The target is a TOBE domain-containing protein from Thermoflexus sp.

Target sequence: MDRGWRLRVIPLEIYRRPRNTFVATFIGSPPMNLLRCRFRSAEAVLVLEDGQIIAPGERREALRRAFRDGERLWLGVRPEHLALAEGPGPAHLAARVYAVEPLGVETLVTVQTDTDRISLRLSVDEPPVLREQVWVRIPVERALFFRESGELAL

Starting binder sequence: SREEEEEELIRRIIRSAKNIIKNAEYVKESGSGKLIDWMLFAVRVYSDILKDLVEALEKVRRQ

Predicted starting complex, target first:
């Protein structure tokens, strides 16, 4: 089967590591979630706009090398990499469910914090959304970090 | 503006305090040793943030 798809396929490296936040928002359906935050170097945490903190696990030293204390940045995470969690944790965000769209083999879930709306793409094998108040697990190992300017840094 | 900066700092103070309360309430309801350890770390971080925000607000108000 000759598909000719090489001329019409977005290169995988652009999808996995978009050069900037502008590209990140055009690739993927739904597009990448971009969360504005600040880095606190001493604690090695990210502080989201709504004040919640994320501890970046094994990436803490890379973040310390790449960002100054107090520096604003974007945390990028794709909807298909997010999951719901049972409660608080180092990389979990409290949010409330805004919309649930069952689509057969997947469910599109939109949640909100006071400052952000976040899209998740959950497989049909995942537990159903039973509560309005949820915790979102951020897979920090798969997340991208962009400078305030929008350029990819990690 | 100064007024926008003050309002933003106050908003951030309130948000940090709300996040502490929300996490503590969840642990009280569900409770586990690992959640308590995370809670202690989170409370320490939010306390440091609140201290920094209060100091920033005091400086803005004195200018």
């Amino acid at each position: 089967m000759d598909r000719g798809w090489r001329l019409r396929v977005i290169p995988l490296e652009i999808y996995r590591r978009p050069r900037n936040t502008f590209v990140a928002t055009f690739i993927g359906s739904p597009p990448m979630n971009l969360l504005r935050c600040r880095f606190r170097s001493a604690e090695a945490v990210l502080v989201l706009e709504d004040g919640q903190i994320i501890a970046p696990g094994e990436r803490r030293e890379a973040l310390r090398r790449a960002f100054r204390d107090g520096e604003r940045l974007w945390l990028g995470v794709r909807p298909e990499h997010l999951a719901l969690a049972e409660g608080p944790g180092p990389a979990h965000l409290a949010a409330r469910v805004y919309a649930v769209e069952p689509l057969g083999v997947e469910t599109l879930v939109t949640v909100q914090t006071d400052t952000d709306r976040i899209s998740l793409r959950l497989s049909v094998d995942e537990p159903p959304v039973l509560r309005e108040q949820v915790w979102v697990r951020i897979p920090v190992e798969r997340a991208l970090f962009f400078r305030e300017s929008g350029e990819l840094a990690l | 503006s100064r007024e926008e900066e003050e309002e933003e700092l106050i908003r951030r103070i309130i948000r940090s305090a709300k996040n502490i309360i929300k996490n503590a309430e969840y642990v009280k309801e569900s409770g586990s040793g690992k959640l308590i350890d995370w809670m202690l770390f989170a409370v320490r971080v939010y306390s440091d943030i609140l201290k920094d925000l209060v100091e920033a607000l005091e400086k803005v108000r004195r200018q």

All structures and binding outcomes described here are computed predictions, with no affinity measurements behind them.

## Design 1: position 39

The first design has leucine in place of Met39, a residue of the binder's second helix with no stable target contact. The substitution is predicted to strengthen binding and is carried forward. Leu39 has no stable contact either, but the binder's Tyr26 gains packing against target Trp135 as other contacts shift, suggesting an indirect effect.

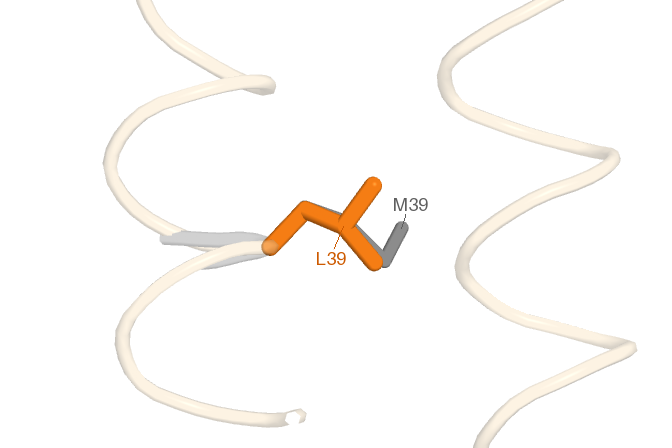
Leucine in place of Met39, with the old side chain gray and the new one orange; target residues, blue in the close-ups, are too distant to appear here. Here and below, any dashes link polar atoms that lie close in one sampled model; the description keeps to bonds found in a majority of the models.

## Design 2: positions 26 and 49

Arginine in place of Tyr26 is paired with tryptophan in place of Ile49. From the first helix, Tyr26 contacts the target's Glu86, Gly87, Pro88 and Trp135; from the second, Ile49 lies against its Arg40 and Val47. The pair is computed to be highly unfavorable and is discarded. No reliable binding arrangement emerges. Either the lost aromatic ring or crowding by tryptophan could be responsible.

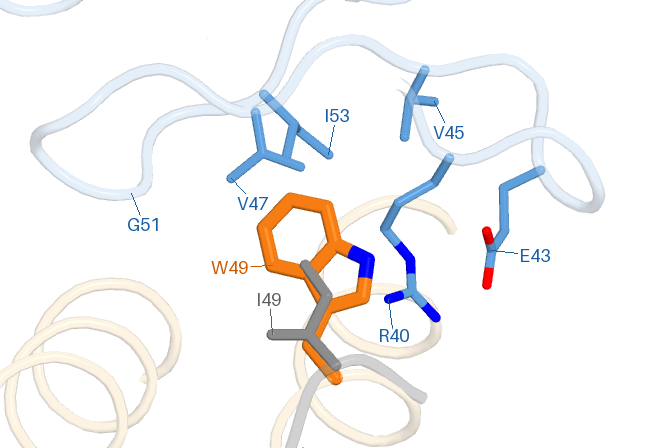
Tryptophan in place of Ile49, superimposed on the earlier design's pose near target Arg40, Val47 and Ile53.

## Design 3: positions 12 and 52

This design has histidine in place of Arg12, which lies against the like-charged target Arg38, and arginine in place of Asp52, which forms a salt bridge with target Arg40. Together they are predicted to weaken binding greatly and are dropped. His12 only grazes target Glu49. Arg52 pairs with target Asp69 but brings positive charge against Arg40, a plausible though unisolated cause.

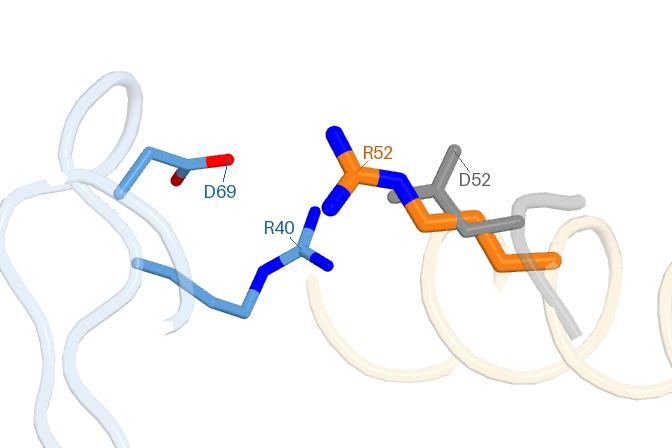
Arginine in place of Asp52, with target Arg40 and Asp69.

## Design 4: positions 12 and 22

Glutamine in place of Arg12, the neighbor of target Arg38, accompanies arginine in place of Lys22, which just reaches target Ala94. Predicted binding is essentially unchanged, and neither is kept. Gln12 has no stable contact, while Arg22 rests on target Ala94 and Trp135. Unless the effects cancel, neither the relieved repulsion nor the added packing matters much.

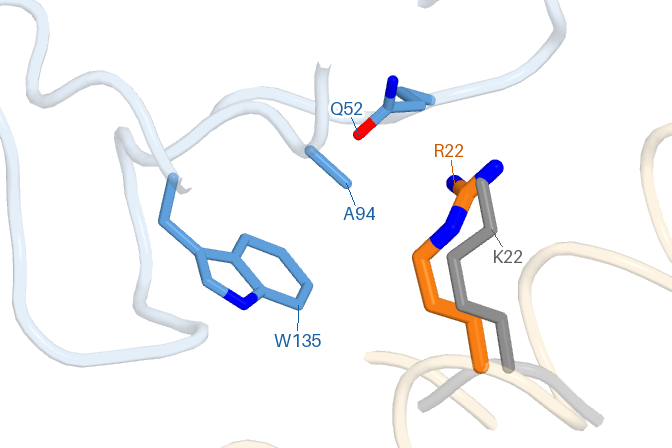
Arginine in place of Lys22, with target Gln52, Ala94 and Trp135.

## Design 5: positions 23 and 35

Here the binder has tyrosine in place of Asn23, which brushes target Pro88 and Trp135, and glutamine in place of Leu35, which rests on Pro88. The combination is computed to be favorable and becomes the best design so far. Tyr23 packs against Trp135, and Gln35 keeps the proline contact. Aromatic packing may help, as may a polar side chain at the interface edge, but their contributions cannot be separated.

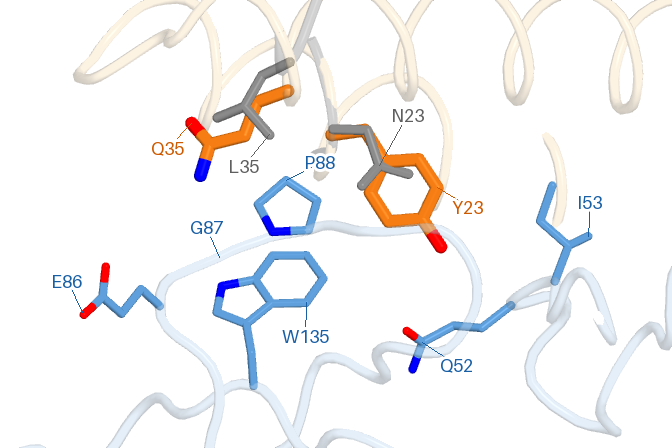
Tyrosine in place of Asn23 and glutamine in place of Leu35, with target residues including Pro88 and Trp135.

## Design 6: positions 38 and 41

The second helix receives leucine in place of both Trp38 and Phe41. Trp38 spans the target's Ile53, Ala55, Pro88, Gly89 and Pro90, and Phe41 covers its Val45. A large weakening of binding is predicted, and the pair is rejected. Leu41 touches target Glu43 and Val45, but Leu38 retains only Pro88 and Gly89. Leucine probably cannot cover the surface that the broad indole ring does, although either substitution may contribute.

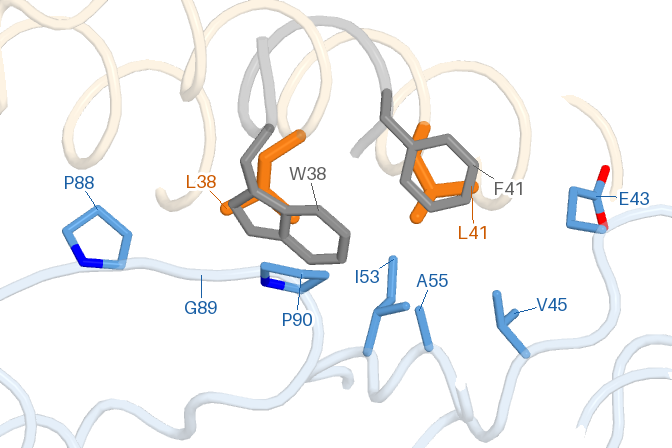
Leucine in place of Trp38 and Phe41, with target Val45, Ile53, Ala55 and Pro88 to Pro90.

## Design 7: position 22

Serine in place of Lys22 shortens a side chain that now rests on target Ala94. The change is computed to be about neutral and is not retained. Ser22 makes no lasting contact, and the binder's Tyr23 loses target Trp135, while backbone hydrogen bonds form to target Pro88 and Gly89. The Ala94 contact appears dispensable.

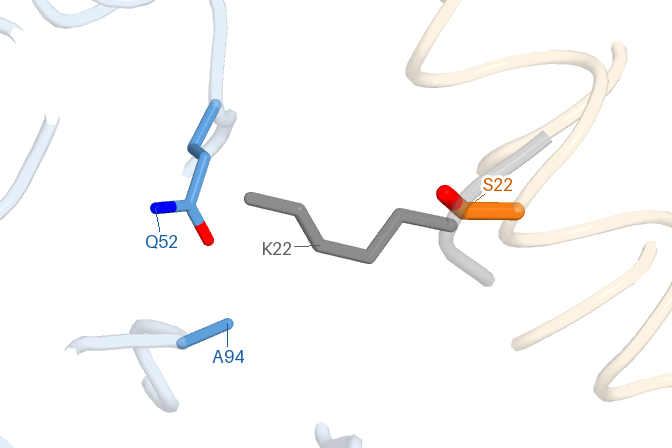
Serine in place of Lys22, with target Gln52 and Ala94.

## Design 8: position 45

This design has methionine in place of the binder's Val45, which sits against target Glu43 and Ile53. It is predicted to weaken binding sharply and is set aside. Met45 keeps both partners, but the binder's Trp38 loses target Ile53 and Ala55. The longer side chain may disturb how the helix sits.

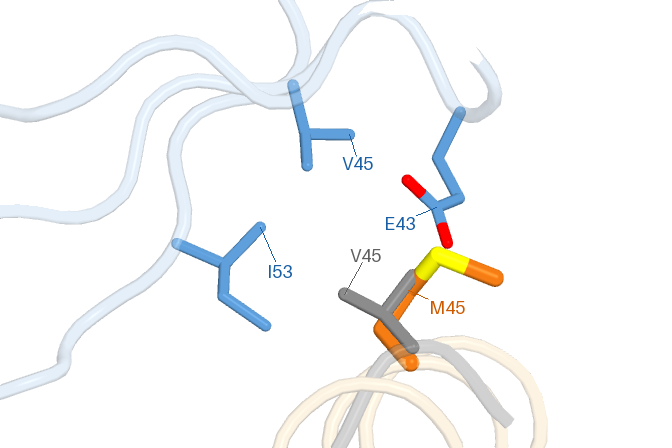
Methionine in place of binder Val45, with target Glu43, Val45 and Ile53.

## Design 9: positions 19 and 35

Lysine in place of Asn19 is combined with leucine in place of Gln35. Asn19 hydrogen-bonds to the target backbone at Asp50 and Gly51 and touches its Gln52; Gln35 lies on target Pro88. The result is computed to be strongly unfavorable, so neither is adopted. Lys19 trades the backbone bonds for a salt bridge with Asp50, Leu35 stays on Pro88, and the binder's Tyr23 loses target Trp135. The new charge pair evidently does not offset the cost, whichever substitution causes it.

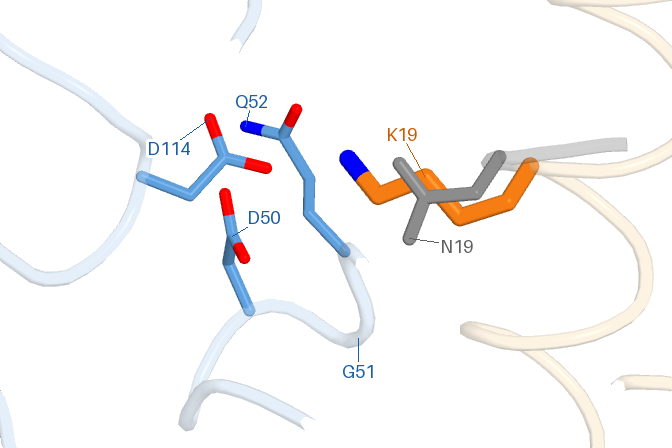
Lysine in place of Asn19, with target Asp50, Gly51, Gln52 and Asp114.

## Design 10: position 19

Threonine in place of Asn19 alters the same contacts with target Asp50, Gly51 and Gln52. Little change in binding is predicted, and asparagine stays. Thr19 keeps only the packing on Gln52. The backbone hydrogen bonds thus seem expendable, and their loss alone is unlikely to explain design 9.

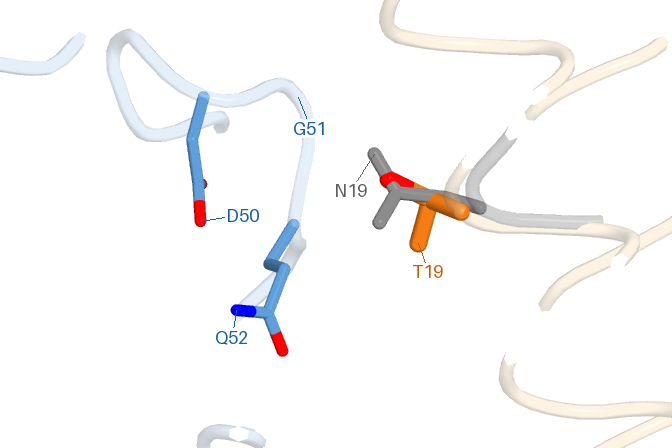
Threonine in place of Asn19, with target Asp50, Gly51 and Gln52.

## Design 11: positions 27 and 48

The binder takes isoleucine in place of Val27, which has no stable target contact, and serine in place of Asp48, which sits near the like-charged target Glu43. The pair is predicted to strengthen binding, making this the best design so far. Ile27 remains out of contact, Ser48 skims target Arg40 and Glu43, and the binder's Trp38 gains a backbone hydrogen bond to target Gly89. Relief of repulsion is a likely reason, though Ile27 may act indirectly.

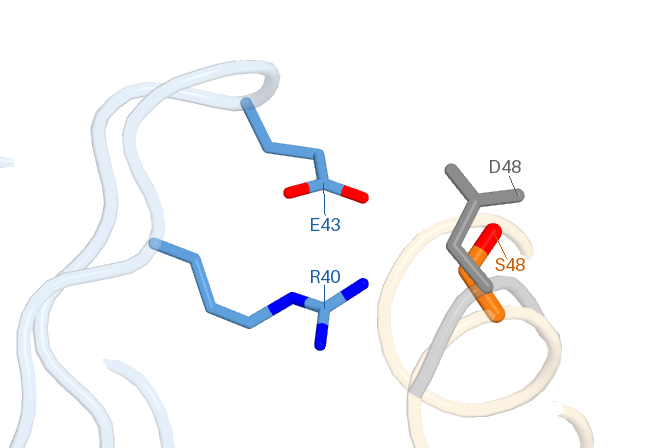
Serine in place of Asp48, with target Arg40 and Glu43.

## Design 12: positions 12 and 41

This design has lysine in place of Arg12, near target Arg38, and isoleucine in place of Phe41, which covers target Val45. It is computed to be unfavorable and is not kept. Lys12 preserves the like-charge pairing, whereas Ile41 has no stable contact, and the binder's Ile49 loses target Val47. Reduced hydrophobic packing is the likelier cause.

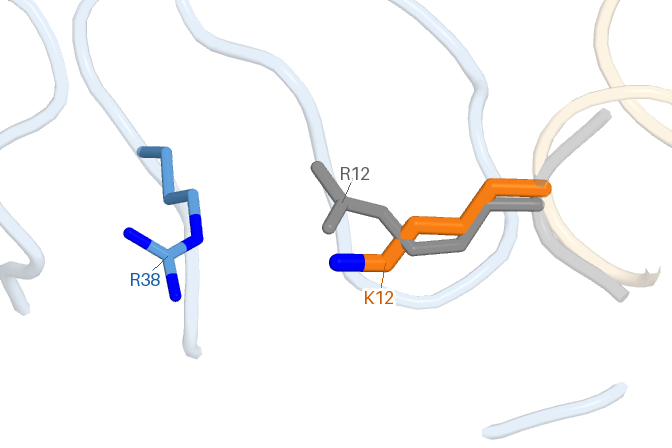
Lysine in place of Arg12, with target Arg38.

## Design 13: positions 15 and 26

The first helix receives tyrosine in place of Arg15 and serine in place of Tyr26. Arg15 hydrogen-bonds to the backbone of target Glu49 and touches its Asp50, while Tyr26 rests on target Pro88 and Trp135. Predicted binding weakens greatly, and both are discarded. Tyr15 meets target Asp50, Asp114 and Thr115 but loses the hydrogen bond, and Ser26 scarcely reaches Pro88. As in design 2, removing the Tyr26 ring is a suspected but unisolated cause.

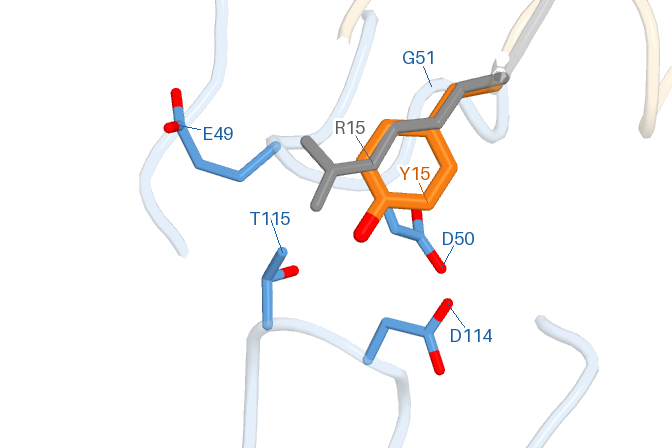
Tyrosine in place of Arg15, with target Glu49, Asp50, Asp114 and Thr115.

## Design 14: positions 39 and 48

Phenylalanine in place of Leu39, now resting on target Pro88, accompanies leucine in place of Ser48, which skims target Arg40 and Glu43. The computed effect is roughly neutral, and neither is carried forward. Phe39 keeps the proline contact and Leu48 packs against Glu43. Both positions seem to accept more bulk without profiting from it.

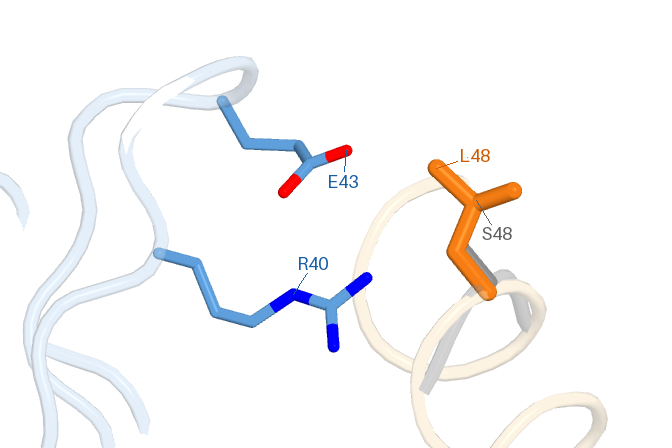
Leucine in place of Ser48, with target Arg40 and Glu43.

## Design 15: position 42

Valine in place of Ala42 enlarges a second-helix residue that lightly touches target Ile53. It is computed to be highly unfavorable, and alanine remains. Val42 gains no real packing, while the binder's Trp38 loses Ile53 and its Tyr46 moves a backbone hydrogen bond from Ile53 to target Gly51. The branched side chain probably shifts the helix along the target strand.

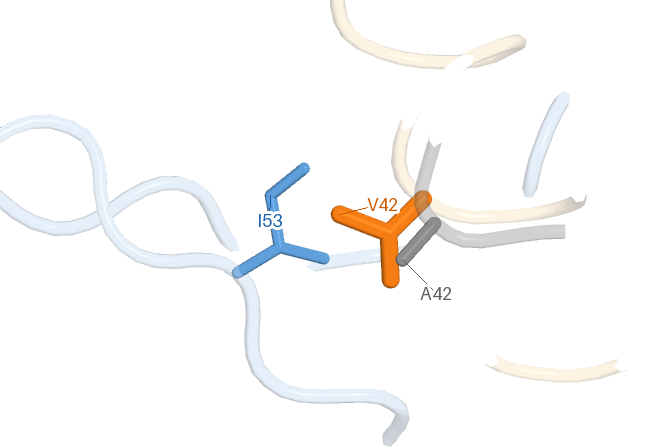
Valine in place of Ala42, with target Ile53.

## Design 16: position 45

Phenylalanine in place of the binder's Val45 puts a ring at the contact with target Glu43 and Ile53. This is predicted to weaken binding severely and is rejected. Phe45 also reaches target Val45, but the binder's Tyr46 loses target Gln52 and its Arg15 loses the bond to target Glu49. The ring appears to displace neighboring contacts.

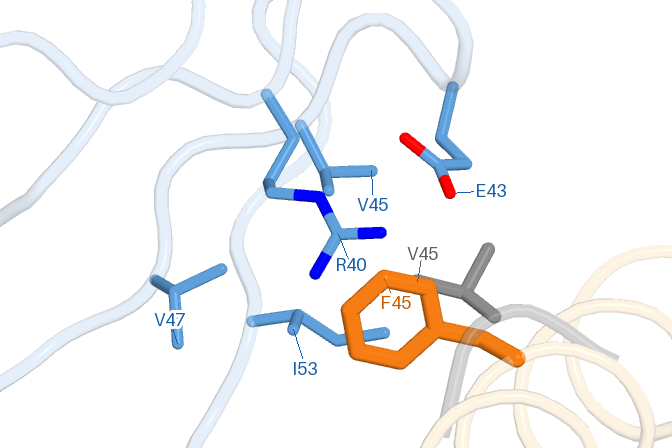
Phenylalanine in place of binder Val45, with target Glu43, Val45, Val47 and Ile53.

## Design 17: position 45

With leucine in place of the binder's Val45, an aliphatic side chain still faces target Glu43 and Ile53. The substitution is computed to be strongly unfavorable and is dropped. Leu45 adds contact with target Val45, but the binder's Phe41 loses that residue and its Ile49 loses target Val47. Since methionine and phenylalanine fare similarly, the site probably has little room beyond valine.

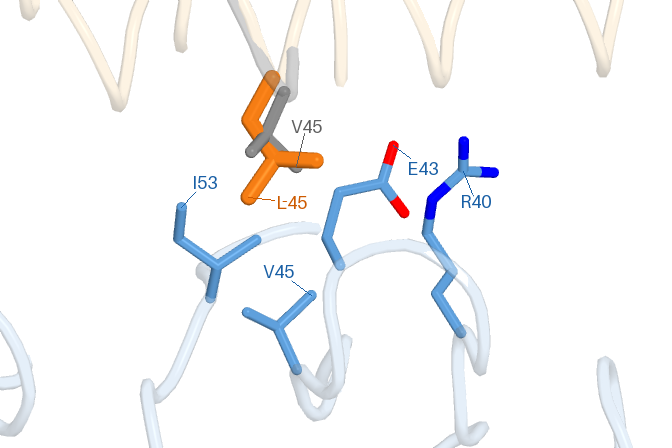
Leucine in place of binder Val45, with target Arg40, Glu43, Val45 and Ile53.

## The resulting binder

Design 11 is the best overall, carrying Tyr23, Ile27, Gln35, Leu39 and Ser48. It is predicted to bind far more strongly than the starting design, with a confidently modelled interface.

Final sequence: SREEEEEELIRRIIRSAKNIIKYAEYIKESGSGKQIDWLLFAVRVYSSILKDLVEALEKVRRQ

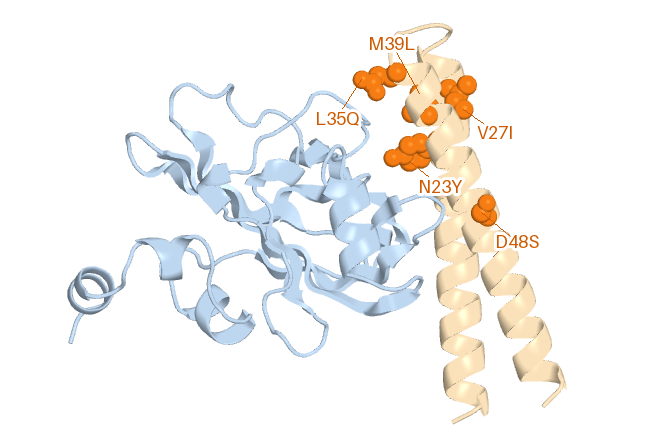
The final complex, with the target pale blue, the binder pale orange and side chains that differ from the start shown as orange spheres.

The predictions favor a closely fitted second helix in the binder: tryptophan at 38 over target Ile53, Ala55, Gly89 and Pro90, phenylalanine at 41 on target Val45, and compact alanine at 42 and valine at 45 beside target Ile53. Binder Tyr46, never varied, bonds to the Ile53 backbone, while Ile49 packs against target Arg40 and Val47. Charge appears best matched by aspartate at 52, opposite target Arg40, and an uncharged residue at 48, near target Glu43.

On the first helix, the predictions favor keeping Tyr26 against target Pro88 and Trp135 and Arg15 at the target's Glu49 backbone, while positions 12, 19 and 22 tolerate some substitutions. The clearest change to avoid is added bulk at 42 or 45. Evidence from paired substitutions also argues against removing the aromatic rings at 26, 38 and 41 or reversing the charge at 52.